User: The target is UPF0235 protein ENS97_04660 from Limisphaerales, possibly just one domain of it: MRPTGQASKSQPPLPPFIHSHPEGVLLNIKVQPRASRCGIDGVLGEELKIRVTAPPVDSAANQAVVELLSDYLDCPKNALAILRGQTAKHKVILVRGHSVSEVWNHLKAVL

The starting nanobody, numbered sequentially along its chain, is: QVQLQESGGGLVQPGGSLRLSCAASGTDIRRLPLGWYRQAPGKERELVASITPVGRTRYAESVEGRFTISRDNVKNTLYLQMNSLKPEDTAMYYCRDRLNRSWGQGTQVTVSS

The two are predicted to dock like this:
């Protein structure tokens, strides 16, 4: 008899925008800059749609996205990194040191 | 249109207590990262306390243990309980929707003998 049993069990499907990563969690997002209000708009396809008021120049929108996610996820800004899409509306964000369930729990509260 | 209205400020002696309120309209505070800020004369506004949608709270080091942020989702109102007040806490206090950067008009807290 084994000391621990991990019963095979169907998990709820992961949200289409969240993926596990060895260092934490990946978020697939689509950014709308120059919006009238900052916020999480919901899920569009396989991406989390995020509005920021910042203009779409250089690092301004990127910093706004990091600040918004830091506030929603209650994590330090340096735990967040843009892995892909530095200059694009479609971005992949790494949330270091957190689990999918932790990140989903925070985002679920606003979806 | 989001509107925030602070109340509950006033004059208190050192060691006293006040409870600030921030009534919100035009938005559902359950879904927002919220905060209380203060601005003393000649200084920039500073974050005093924050609360996330899941209810996690954080405090500036200068107020930890003395102030408590909370919210009432039924009344759509954010609170700041301030205990053991010091003259250094004298400031105009503002509530804020931290995402959309909406400010209230502020309520004055003065701690003086």

Expert: All structures and binding effects here are computed predictions, not laboratory measurements.

User: The first trial makes the substitutions N100D and R101T in the binder's CDR3. N100 rests against target R37 and hydrogen-bonds to the C38 backbone, while R101 forms a salt bridge with target E67. Does affinity improve?

Expert: No, predicted affinity drops, so the starting design remains the running best. The variant has no reliable bound arrangement. Losing the positive charge opposite E67 while adding a negative one next door may be responsible, but the substitutions cannot be judged separately.

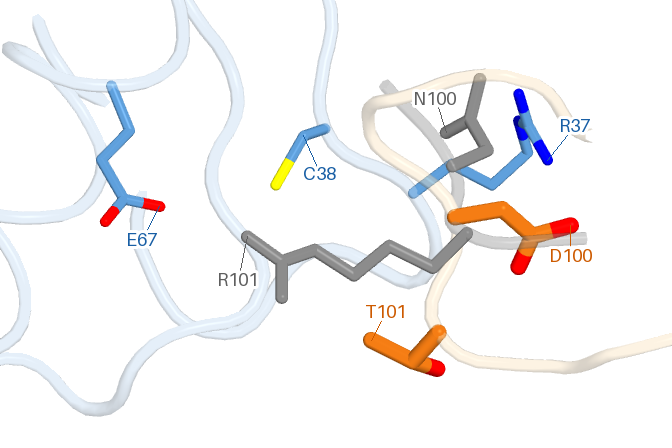
N100D and R101T near target R37, C38 and E67, with old side chains gray, new ones orange and target residues blue. The close-ups each come from a single predicted structure, whose polar contacts are dashed; some don't hold up in repeat predictions, and the text doesn't count them.

User: Evaluate R98K with R101K: better, worse or equivalent? These CDR3 arginines pair with D71 and E67 on a target helix.

Expert: A better binder, as predicted, and both substitutions enter the running best. The lysines keep the same salt bridges. Their smaller charged tips may fit this acidic surface more easily, though the contacts do not explain the gain.

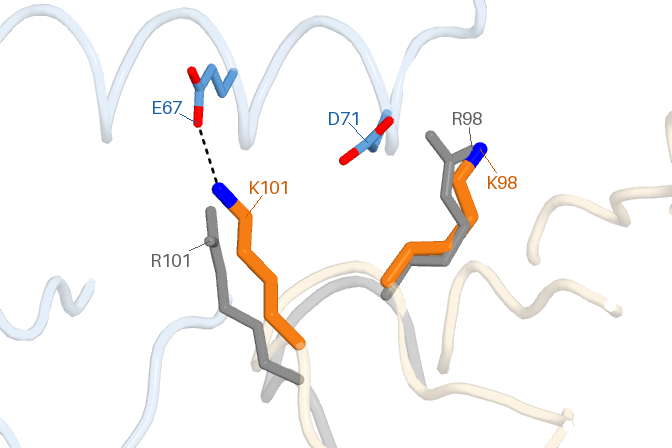
R98K and R101K beside target E67 and D71.

User: Would the binder bind better or worse after K98R and K101Q? Those lysines pair with target D71 and E67, respectively.

Expert: Much worse, according to the prediction, with no dependable docking position. This variant differs from the starting design only in having glutamine at 101, which points to the lost charge opposite E67 as the likely problem. Both lysines stay.

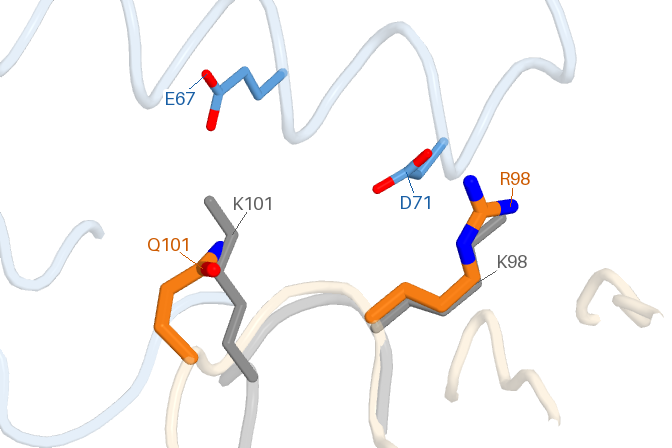
K98R and K101Q beside target E67 and D71.

User: Is the variant with V54T and K98N a weaker or stronger partner? V54 in CDR2 lies against H106 on another target helix, and K98 pairs with target D71.

Expert: Far weaker, the modelling suggests, and it is dropped. No convincing complex emerges. Threonine puts a hydroxyl into a nonpolar side chain's place, and asparagine cannot form a salt bridge, so either could contribute.

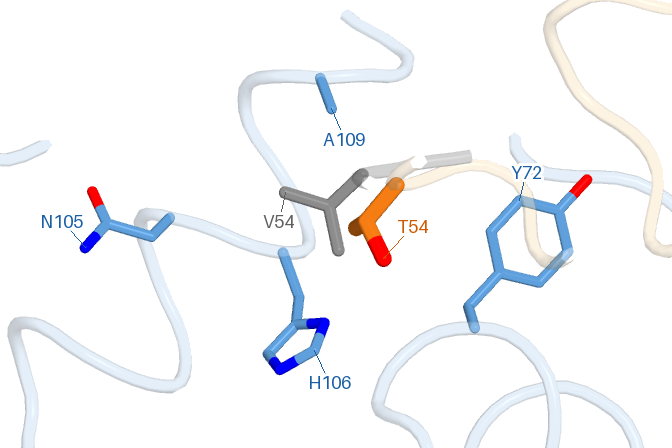
V54T among target Y72, N105, H106 and A109.

User: Does N100E alone improve affinity? In the running best, N100 nestles against the target loop at R37 and C38 and hydrogen-bonds to the C38 backbone.

Expert: No, predicted affinity falls sharply, so N100 stays. Glutamate gains a salt bridge with R37 but loses the backbone hydrogen bond, which seems to be worth more. Asparagine's amide can donate a hydrogen bond, whereas charged glutamate, like the aspartate tried earlier, cannot.

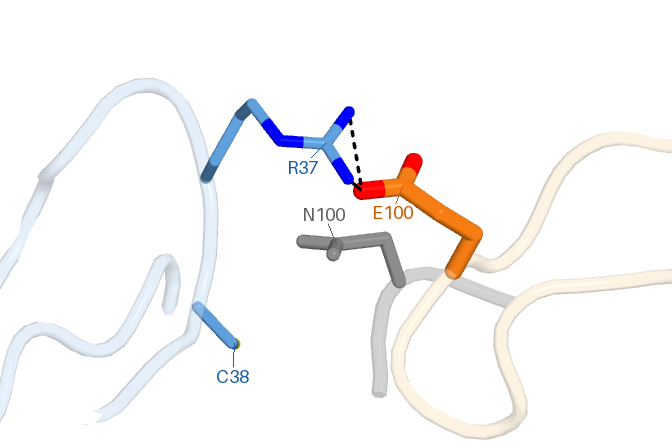
N100E beside target R37 and C38.

User: How do V54I and R58Y in CDR2 compare: better, worse or equivalent? V54 touches target H106, and R58 lies against target loop residue D74, forming a salt bridge.

Expert: A much worse binder by prediction, and neither is kept. The variant cannot be placed on the target with confidence. Isoleucine adds only a little nonpolar bulk, while tyrosine removes the charge facing D74, making R58Y the likelier cause, though it is not isolated.

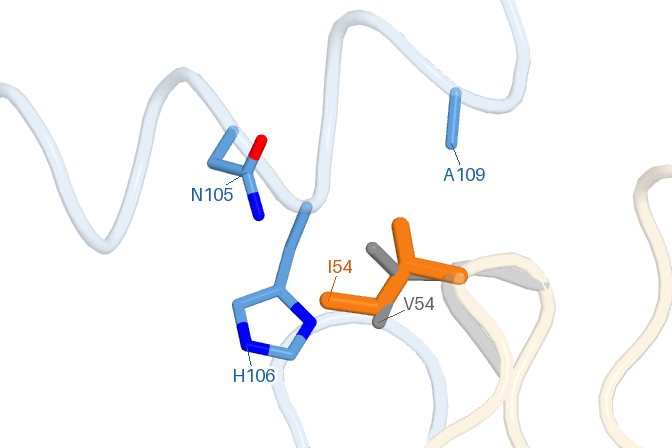
V54I near target N105, H106 and A109, with the variant overlaid on the earlier design's pose.

User: Would binding be better or worse after P33N and K101N? P33 in CDR1 sits against target D71 and Y72, and K101 pairs with target E67.

Expert: Far worse, by the computation, so the running best is unchanged. The binding position becomes uncertain. Again a neutral residue at 101 accompanies a loss, but giving up proline's rigid ring against Y72 could also matter.

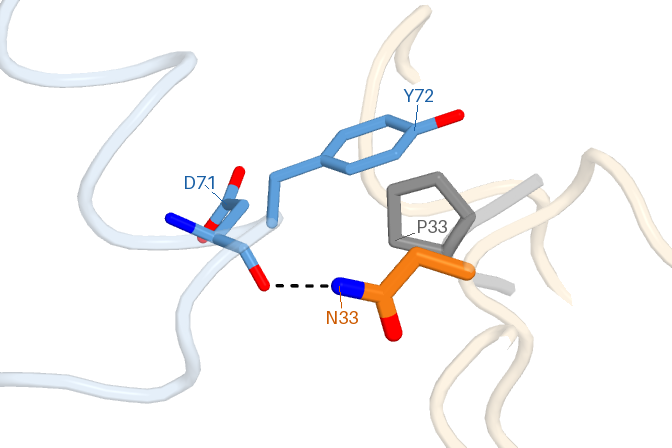
P33N beside target D71 and Y72.

User: Do R31W and V54I make a weaker or stronger partner? R31 in CDR1 hydrogen-bonds to the backbone of target V110, and V54 contacts target H106.

Expert: A much weaker one, the prediction indicates, and the pair is set aside. There is no trustworthy complex to inspect. Bulky tryptophan may fit poorly where a flexible, charged side chain reaches the end of the target helix, although the pair does not establish that.

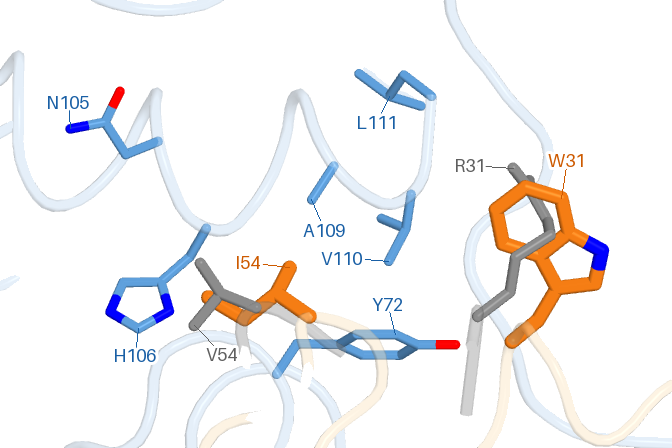
R31W and V54I near target Y72, N105, H106, A109, V110 and L111.

User: Does affinity improve with R31K and L99F? R31 bonds to the target's V110 backbone, and L99 in CDR3 tucks against target L68 and Y72.

Expert: No, computed affinity drops steeply, and the running best holds. The variant finds no well-defined placement. Lysine preserves the charge at 31, so my suspicion falls on phenylalanine, whose broad ring may crowd the hydrophobic site. That remains an inference.

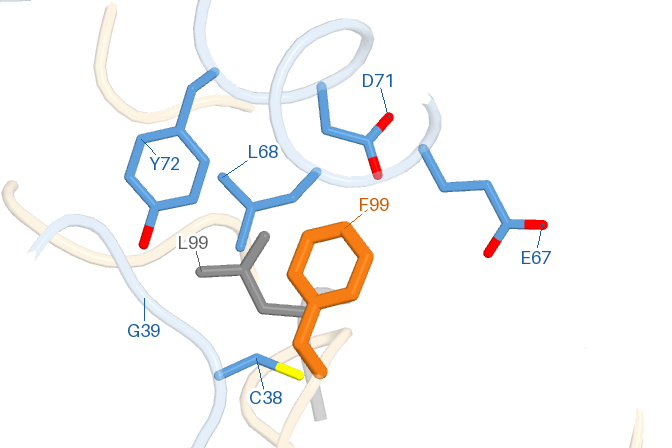
L99F among target C38, G39, E67, L68, D71 and Y72.

User: Evaluate T52V with V54I: better, worse or equivalent? In CDR2, T52 rests on target D74 and V54 on target H106.

Expert: A better binder in the prediction, and both are carried forward. V52 still touches D74, and I54 still touches H106. Swapping a hydroxyl for a methyl at 52 and adding a carbon at 54 may make the fit snugger, though neither earns the credit alone. The result also suggests that V54I's earlier losses came from the accompanying substitutions.

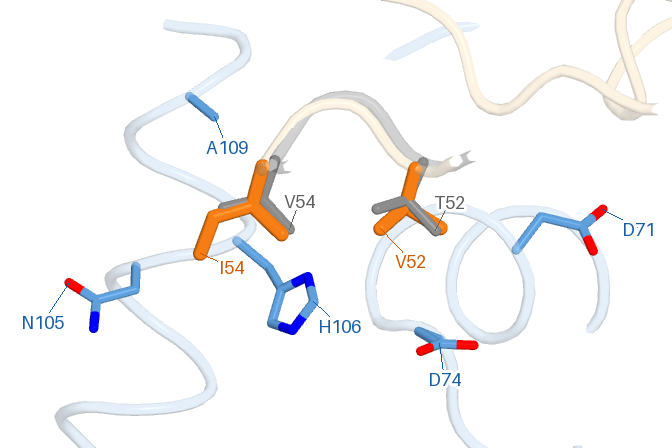
T52V and V54I near target D71, D74, N105, H106 and A109.

User: Would it bind better or worse after V52R and R58M? Both binder residues contact target D74, R58 through a salt bridge.

Expert: Much worse, as modelled, so V52 and R58 remain. No reliable binding geometry is found. Moving the positive charge from 58 to 52 evidently does not compensate, perhaps because arginine is too large for a spot that suits threonine or valine.

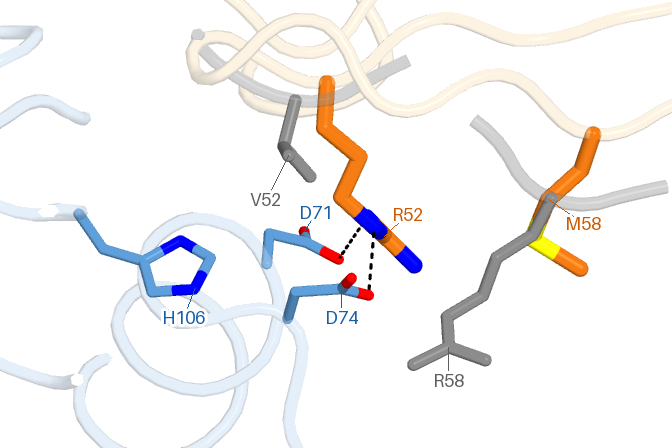
V52R and R58M near target D71, D74 and H106.

User: Is the variant with D97L and K98L weaker or stronger? In CDR3, D97 forms a salt bridge with target R37, while K98 lies against target D71 and pairs with its charge.

Expert: Far weaker, it appears from the prediction, and it is discarded. Its placement on the target is unresolved. Leucines can make neither salt bridge and might leave charged target groups covered without partners. As with K98N, removing the charge at 98 accompanies a large loss.

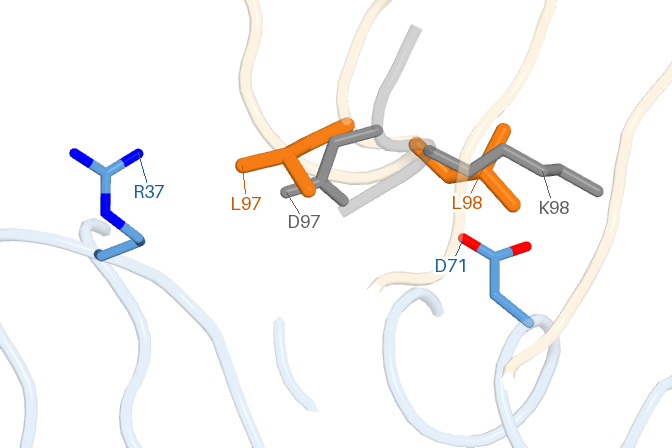
D97L and K98L near target R37 and D71.

User: Does L99I alone improve affinity? In the running best, L99 contacts target C38, L68, D71 and Y72.

Expert: Yes, predicted affinity improves, and I99 joins the running best. It keeps C38, L68 and Y72 but no longer touches D71. Elsewhere, binder R56 gains a hydrogen bond to target H106, while binder V2 loses contact with target R37 and D97 loses its salt bridge to it. Isoleucine is the same size as leucine but branches nearer the backbone, which may let the binder settle slightly differently.

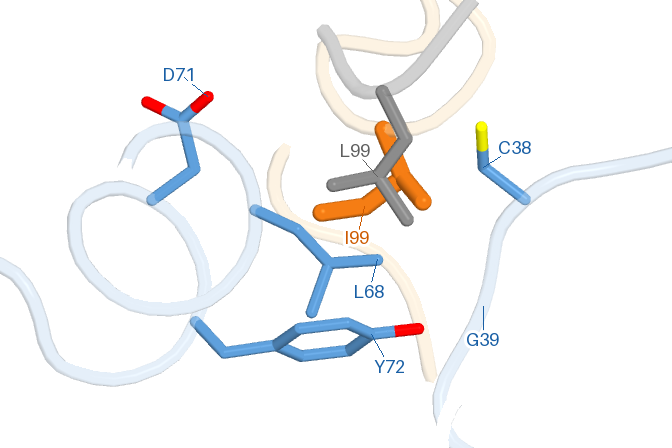
L99I among target C38, G39, L68, D71 and Y72.

User: Are P33D and R56N better, worse or equivalent? P33 rests on target D71 and Y72. R56 in CDR2 lies against target D74, forms a salt bridge with it and hydrogen-bonds to H106.

Expert: Much worse in the computation, and neither is adopted. The complex is too uncertain to assign contacts. Aspartate would bring a negative charge close to D71, while asparagine lacks arginine's charge and reach, so both are plausible causes.

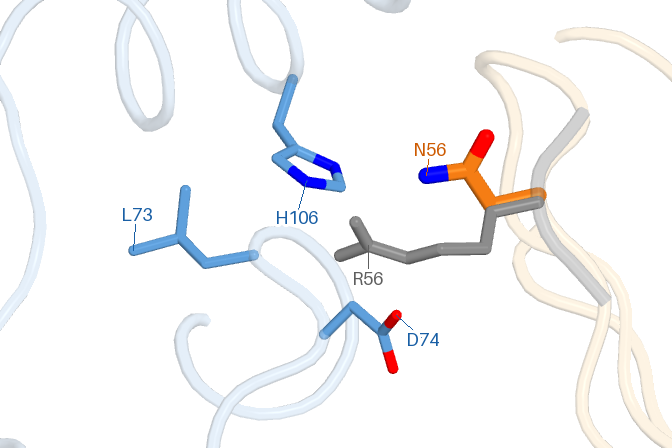
R56N near target L73, D74 and H106, with the variant overlaid on the earlier design's pose.

User: Would binding be better or worse after R56V and R58E? Both arginines form salt bridges with target D74, and R56 also bonds to H106.

Expert: Worse, the modelling suggests, so the arginines stay. V56 only grazes D74, and E58 puts a like charge close to it. Binder R31 gains packing against target V110, but K98 loses its salt bridge with D71. Replacing attraction with repulsion at D74 probably explains much of the decline.

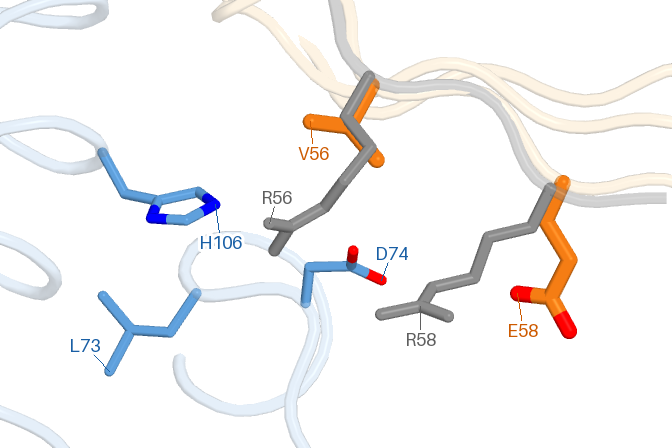
R56V and R58E near target L73, D74 and H106.

User: Is the variant with R31K and I54V a weaker or stronger partner? R31 now hydrogen-bonds to the backbone of target V110 and L111, and I54 lies against target N105 and H106.

Expert: Apparently neither: predicted binding is about the same, and the running best stands. K31 rests on V110 without the hydrogen bonds, and V54 keeps only H106. Unless their effects cancel, both positions seem to tolerate conservative substitutions. That adds to the suspicion that L99F drove the earlier loss alongside R31K.

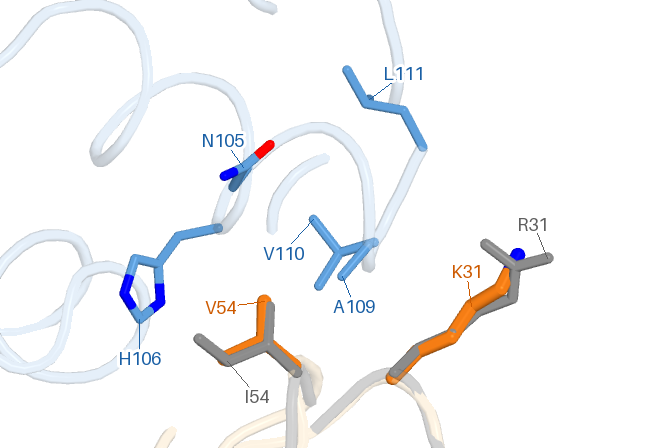
R31K and I54V near target N105, H106, A109, V110 and L111.

User: Which design is best overall, and what does this target want from a binder?

Expert: The best carries T52V, V54I, R98K, I99 from L99I, and R101K. It has a confidently modelled interface and is predicted to bind far better than the start. Its sequence is: QVQLQESGGGLVQPGGSLRLSCAASGTDIRRLPLGWYRQAPGKERELVASIVPIGRTRYAESVEGRFTISRDNVKNTLYLQMNSLKPEDTAMYYCRDKINKSWGQGTQVTVSS

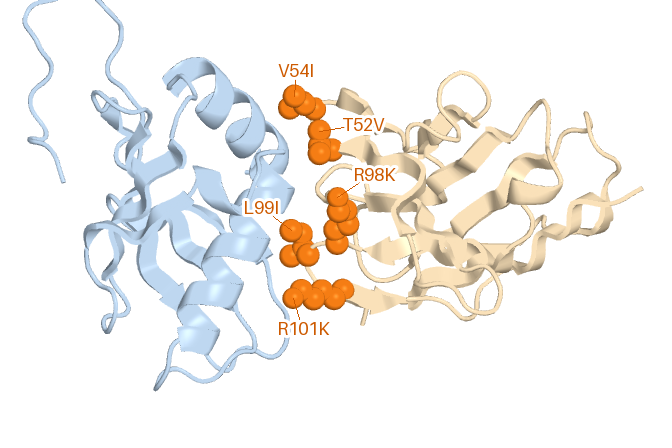
The final complex, with the target pale blue, the binder pale orange and side chains that differ from the start as orange spheres.

The predictions favor positive charges facing the target's acidic residues: lysines at binder 98 and 101 for D71 and E67, and arginines at 56 and 58 for D74. They favor a branched aliphatic residue at 99, preferably isoleucine, against target C38, L68 and Y72, with asparagine at 100 bonding to the C38 backbone. Compact nonpolar residues suit the rest, with binder P33 against Y72, V52 against D74, P53 against V110, and isoleucine or valine at 54 against H106. Position 31 appears to accept arginine or lysine near V110.

They disfavor removing those positive charges, placing acids at 33, 58 or 100, and adding large side chains at 31, 52 or 99, although most of that evidence comes from paired substitutions. Salt bridges to target R37 look dispensable, since one design gains such a bridge and fares far worse, while another loses one and improves.